# Reshaping a minibinder against an archaeal DUF2240 protein

The starting design is an 87-residue helical minibinder that lays its long first helix across a mostly helical surface of the target, a DUF2240 family protein from Archaea.

Target: MTSELEVALAQVFAKKGKGELAEKEFVFAASFDLRWFTPKEAQRLLDIGIESELLVLDGDKVKPTFDHRSVKAPSGYKPSPELLRSPTRPKGMFLKLVDKISAEKEVPAKKVISEVNTIQDRMGVETEVAVLIVARSYGIDVGKYLDEIEEGIATRYKKK

Starting design: SPEEERQDRVLHAAIRLFLIHLLDTFDDMIEEGLVADEDTDEMEVVRQRFLKSRKMRRFFAENRGLSAEEGHNFALRAAQGPEGLAQ

A model of the two together, with the target as the first chain:
């Protein structure tokens, strides 16, 4: 089953007629060429594609990891604005942070998960916010994860 | 539209300020020994310190037209996920 994200990414590469694009070429194609998004939103699409492992960075070039040439799009296709708001930030962020805490502080991942569950139960925040709290309590710099969680919350809130 | 873009930037700033407040307050609570205390309501500490913050009061009044309490409730509901949004 082909996701909307796969369709949108395939159309960007189809617009340029290339199997790989520089990061700036991707942003330009999704924003100015296709007129789907602002440049900031096009950058977010690129980031989502990489985080979803549908795109891979190889040097300064971005390539699809799937058979994008076989992906069909409806005539006049334009992605839903919800594409950038959903899916939520990668389902792997929780595990990425758990694994980072476990590796850097030499604690079992099960202990970290237990601490996240405790924080979530006591404070009622969503899992990704709880894992930030736990990571910060271990002294881990969470700055780059803050950007990701902020965007996910904003996207969810705008859906209402 | 330019107004929608401005409101979007304000929304993102509001969320980021709340997340930083939450993290900083939790660190402070750890230093104060409050996290180990089963009787401490961590979110109430977060809320009370948010309400007393001049920075938060100014931000929400100037950018959202909200009181500090309204601003706190706005950001908290967003941070609680689907369960919090049902409130």

Every residue numbered above 100 here is the target's, and the rest are the binder's. In the middle of helix 1, L19, L22, L23 and F26 cover a hydrophobic patch formed by target I119, M123, V129, L132, I133 and L146. Nearer the N-terminus, L11 and I15 lie against the target helix bearing A154. Salt bridges flank these contacts: D8 with K158, R16 with D147 and E150, and D24 and D27 with R136.

Helix 2 and the loop before it meet target R122 and M123, while helices 4 and 5 reach E126, R156 and Y157. All structures and binding effects here are computed, not measured, and may be mistaken. Each trial is compared with the reference, the best design so far.

## Trial 1: L23M and F26Y

With L23M and F26Y, both in helix 1, predicted affinity rises. M23 keeps the leucine's contacts with target L132, I133, R136 and L146 and also reaches V142. Y26 holds the phenylalanine's place against I119, M123 and I133 and adds S137.

A longer, flexible side chain plausibly fills the patch better, and a hydroxyl may suit its polar edge, though their contributions cannot be separated. Both changes enter the reference.

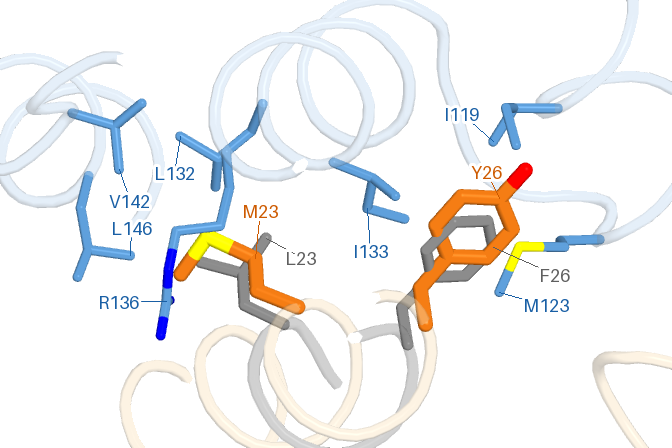
L23M and F26Y among target I119, M123, I133, R136, V142 and L146, with old side chains gray, new ones orange and target residues blue. Throughout, dashed lines are the polar contacts of just the one model drawn; some don't hold up in repeat predictions, and the text doesn't count them.

## Trial 2: D37Q and L85A

D37Q in the loop after helix 1 and L85A in helix 5 leave predicted affinity about the same. Residue 37 only grazes target R122 in either form. Alanine gives up the contacts of L85 with R156 and Y157, which suggests that they contribute little. The reference stays as it is.

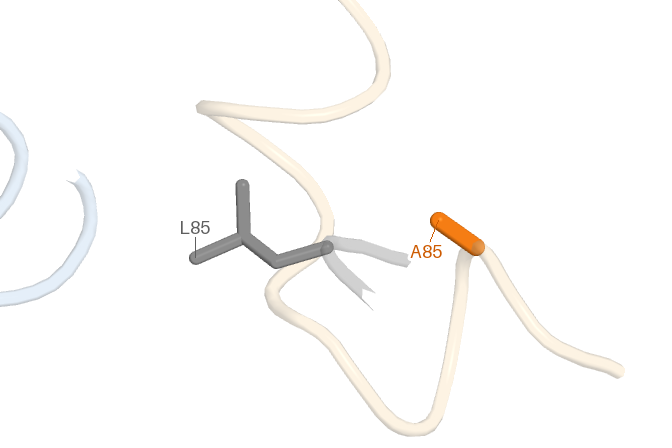
L85A, with the old binder laid onto the new pose and no target residue near enough to draw.

## Trial 3: L19A and V46A

Combining L19A in helix 1 with V46A in helix 2 is predicted to weaken binding greatly. L19 sits among target V129, L146 and I153, whereas alanine hardly reaches L146. Binder M23 loses L146 too. V46 has only a glancing contact with M123 to lose, so a cavity at position 19 is the likelier cause. Neither change is kept.

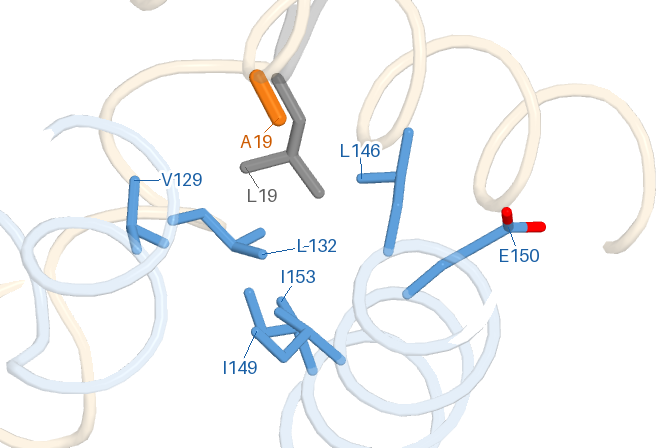
L19A facing target V129, L132, L146 and I153.

## Trial 4: M23A and D37R

Under M23A in helix 1 and D37R in the loop, predicted affinity falls. A23 retains target R136 but loses the hydrophobic partners L132, I133, V142 and L146. R37 makes no lasting contact. Lost burial at position 23 probably explains the drop, although a positive charge near R122 could contribute. The reference keeps M23 and D37.

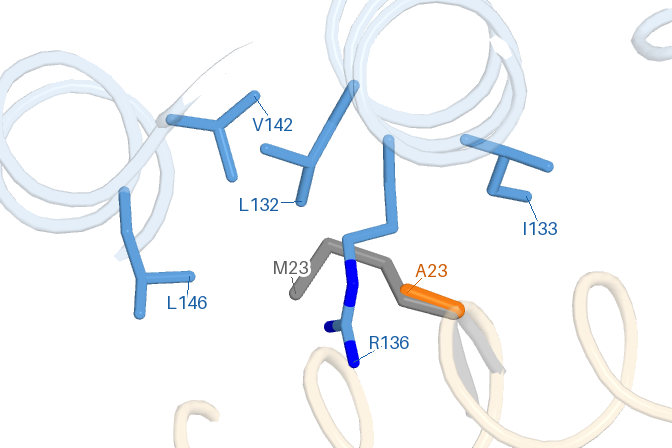
M23A with target L132, I133, R136, V142 and L146.

## Trial 5: I15V and M23G

I15V and M23G, both in helix 1, are predicted to diminish binding sharply. The binder can no longer be placed reliably, so its new contacts cannot be read. In the reference, I15 rests against target E150, I153 and A154, and M23 fills the hydrophobic patch. Both changes remove nonpolar surface, and glycine may also destabilize the helix. They are discarded.

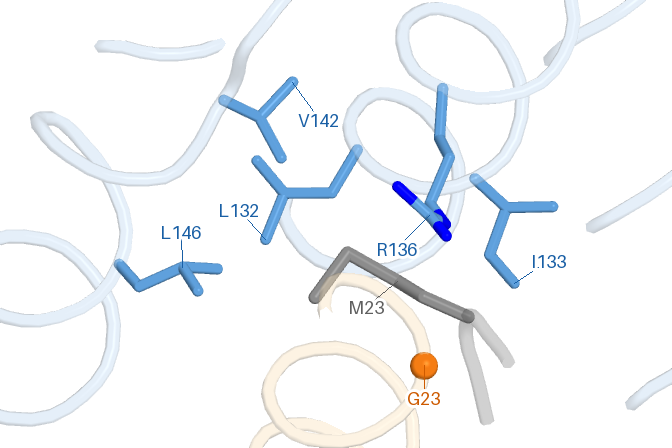
M23G shown with target L132, I133, R136, V142 and L146.

## Trial 6: A79L and L85R

With A79L in helix 4 and L85R in helix 5, predicted binding is essentially unchanged. L79 preserves the main-chain hydrogen bond to target E126 and adds contacts with V129 and I153. R85 lets go of R156 and Y157, while binder I20 and L22 lose L146 and I133, respectively. Gains and losses may cancel, and the reference stands.

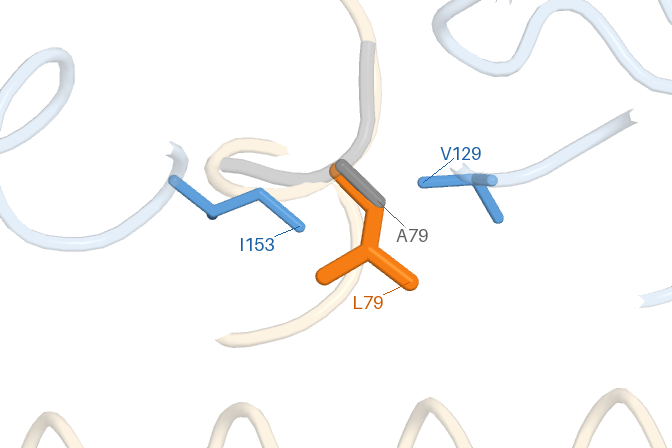
A79L beside target V129 and I153.

## Trial 7: L11Q and Q80H

L11Q in helix 1 together with Q80H in helix 4 is predicted to weaken binding. L11 lies against target A154, Y157 and K158, but glutamine merely brushes the first two. H80 keeps the hydrogen bond to the G124 backbone and makes closer contact there. That points to the loss of a nonpolar side chain at position 11, without proving it. The pair is dropped.

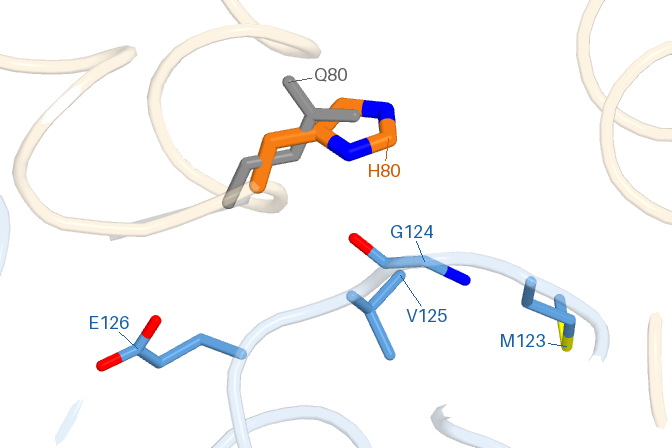
Q80H next to target M123, G124, V125 and E126.

## Trial 8: D27L and R64L

D27L in helix 1 and R64L in helix 3 are predicted to boost binding. The salt bridge from D27 to target R136 disappears, and L27 only skims R136 and S137. Position 64 loses its faint contact with Y157.

These contacts do not explain the gain. Leucine favors a helix more than aspartate does, and binder D24 still pairs with R136, so the bridge may be expendable. Both changes are carried forward.

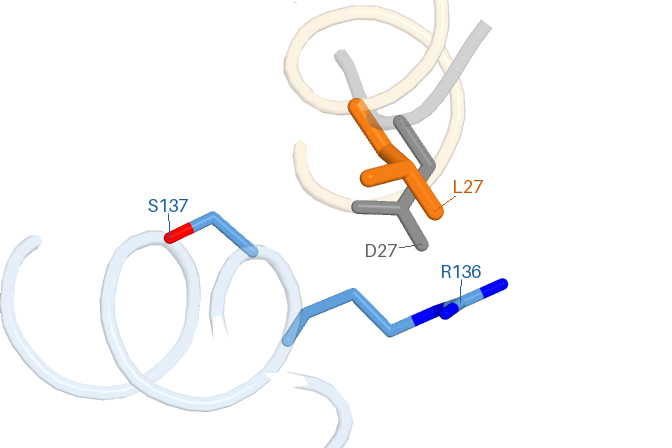
D27L near target R136 and S137.

## Trial 9: L19F and Q80Y

When L19F in helix 1 joins Q80Y in helix 4, predicted affinity falls steeply. F19 still meets target V129, L146 and I153, exchanging E150 for I149. Y80 settles against V125, which glutamine touches only lightly. However, binder M23 loses V142 and L146, and I20 also loses L146. The ring at position 19 may be too bulky, lifting its neighbors off the patch. Neither change is retained.

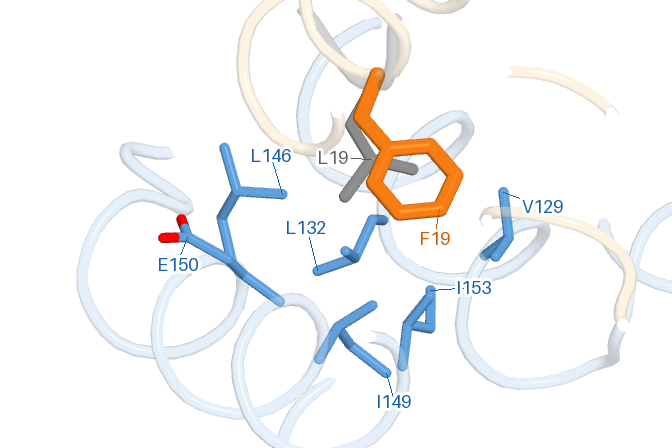
L19F among target V129, L146, I149, E150 and I153.

## Trial 10: E38P and E42L

E38P in the loop and E42L in helix 2 are predicted to strengthen binding. L42 gives up the salt bridge to target R122 but stays against R122 and M123. Residue 38 remains at the fringe of R122. In helix 1, Y26 regains S137, and L27 now rests on R136 and S137.

Leucine may better suit the methionine and the arginine's aliphatic stem, while proline may stiffen the loop. Both changes join the reference.

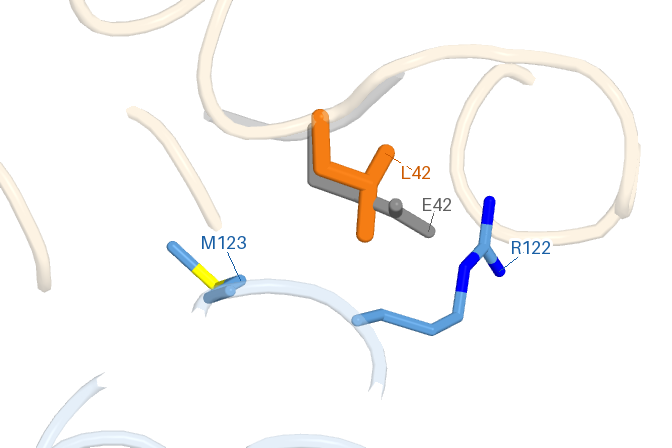
E42L against target R122 and M123.

## Trial 11: L22F and A78I

With L22F in helix 1 and A78I in helix 4, predicted affinity falls a long way. F22 keeps target I133 and adds M123 and V125. I78 gains I153 but loses the backbone hydrogen bond to R156, and binder L11 parts from K158. The larger side chains may crowd an already snug interface, though the contacts do not single out either one. The reference is unchanged.

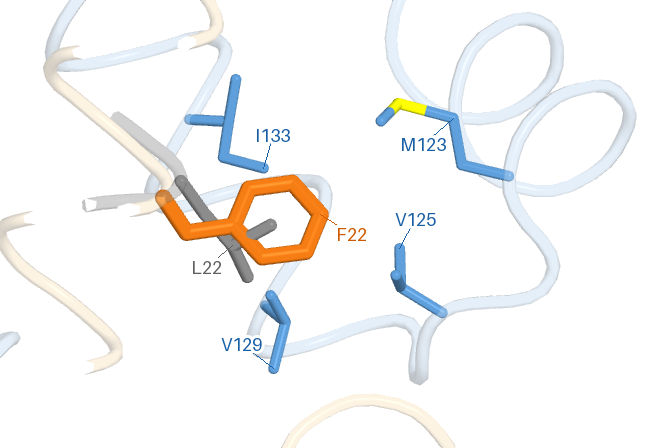
L22F with target M123, V125, V129 and I133.

## Trial 12: H12N and A79N

H12N in helix 1 and A79N in helix 4 are predicted to diminish binding. N12 preserves the hydrogen bond to target E151 but lacks the histidine's contacts with E150 and A154. N79 keeps its main-chain bond to E126 and adds V129, while neighboring A78 loses its bond to R156. Either the missing ring or a polar amide beside V129 could be responsible. Both changes are set aside.

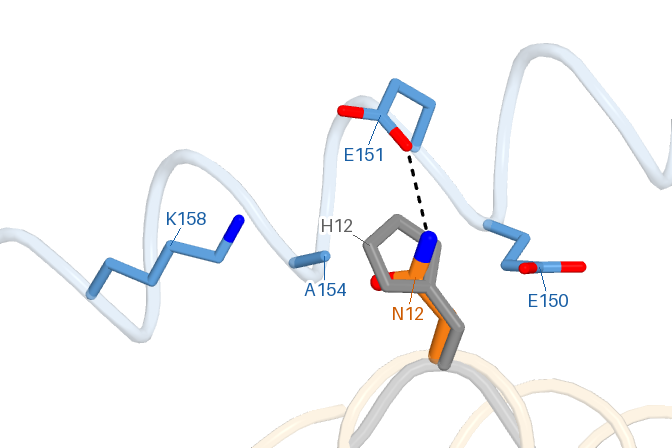
H12N near target E150, E151, A154 and K158.

## Trial 13: D8H and L19H

The helix 1 pair D8H and L19H is predicted to weaken binding severely. H8 trades the salt bridge with target K158 for a hydrogen bond to E151 and contact with A154. H19 keeps L146 and hydrogen-bonds to E150, but leaves V129, L132 and I153. The new polar bonds seem poor compensation for the lost hydrophobic contact and charge pair. Neither change goes forward.

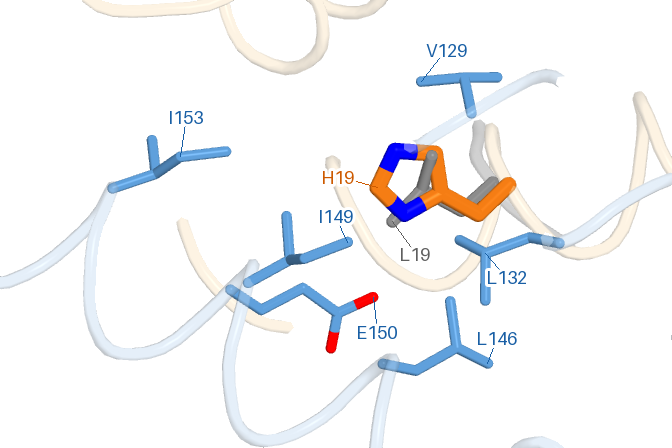
L19H with target V129, L132, L146, E150 and I153.

## Trial 14: T40Y and L85W

After T40Y in the loop and L85W in helix 5, predicted affinity holds about level. Residue 40 bonds to target R122 through its backbone, which tyrosine also supplies. W85 stays on R156 and swaps Y157 for K160, again suggesting a tolerant position. The reference remains in place.

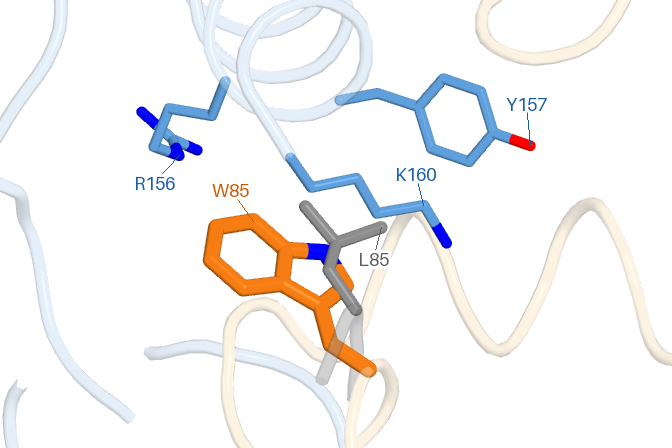
L85W with target R156, Y157 and K160, the old binder laid onto the new pose.

## Trial 15: R16G and V35M

With R16G in helix 1 and V35M in the loop, predicted affinity falls sharply. Glycine forfeits the salt bridges to target D147 and E150 and the contact with L146. Nearby, binder H12 loses its hydrogen bond to E151. M35 keeps the backbone bond to R122, so removing the arginine, and perhaps loosening the helix, is the probable cause. The pair is not kept.

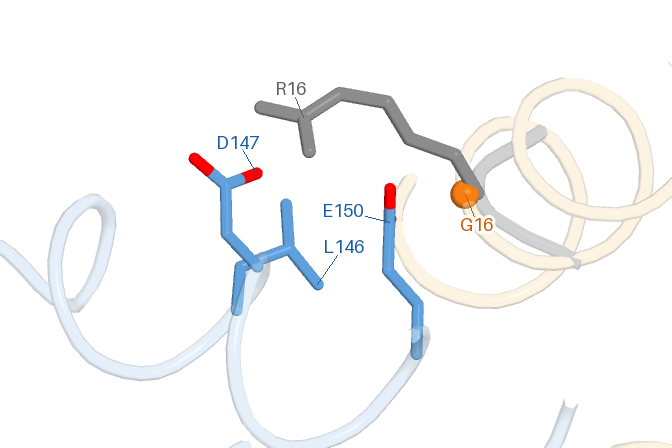
R16G opposite target L146, D147 and E150.

## The resulting design and what the target wants

The best design carries L23M, F26Y, D27L, E38P, E42L and R64L. Its predicted affinity is far above that of the start, and its interface is modelled with confidence.

Final design: SPEEERQDRVLHAAIRLFLIHLMDTYLDMIEEGLVADPDTDLMEVVRQRFLKSRKMRRFFAENLGLSAEEGHNFALRAAQGPEGLAQ

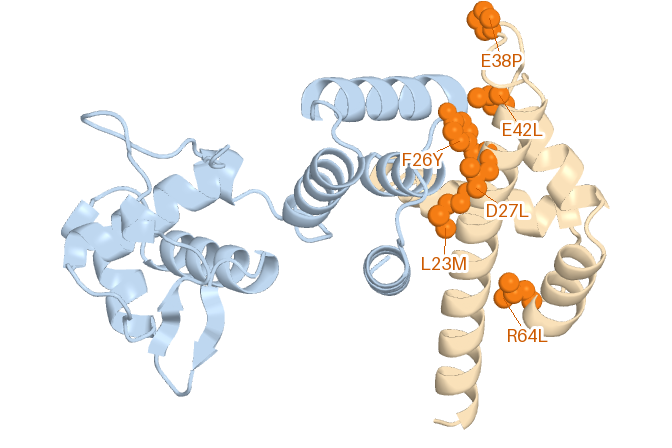
The whole final complex, with the target pale blue, the binder pale orange and side chains that differ from the start as orange spheres.

Because the changes come in pairs, preferences at single positions are inferences. The predictions favor a helix 1 with closely fitted hydrophobic side chains: leucine at 19 against target V129, L146 and I153, and methionine at 23 reaching V142. Leucines at 11, 22 and 27, isoleucine at 15 and tyrosine at 26 complete that face.

Around this core, they favor arginine at 16 opposite target D147 and E150, histidine at 12 by E151, and leucine at 42 against R122 and M123, with proline at 38. Positions 40 and 85 appear permissive, and the salt bridges from 27 and 42 dispensable.

The predictions argue against small, aromatic or polar replacements at 19, truncation at 23, a polar residue at 11, glycine within helix 1, and added bulk at 22 and 78 together.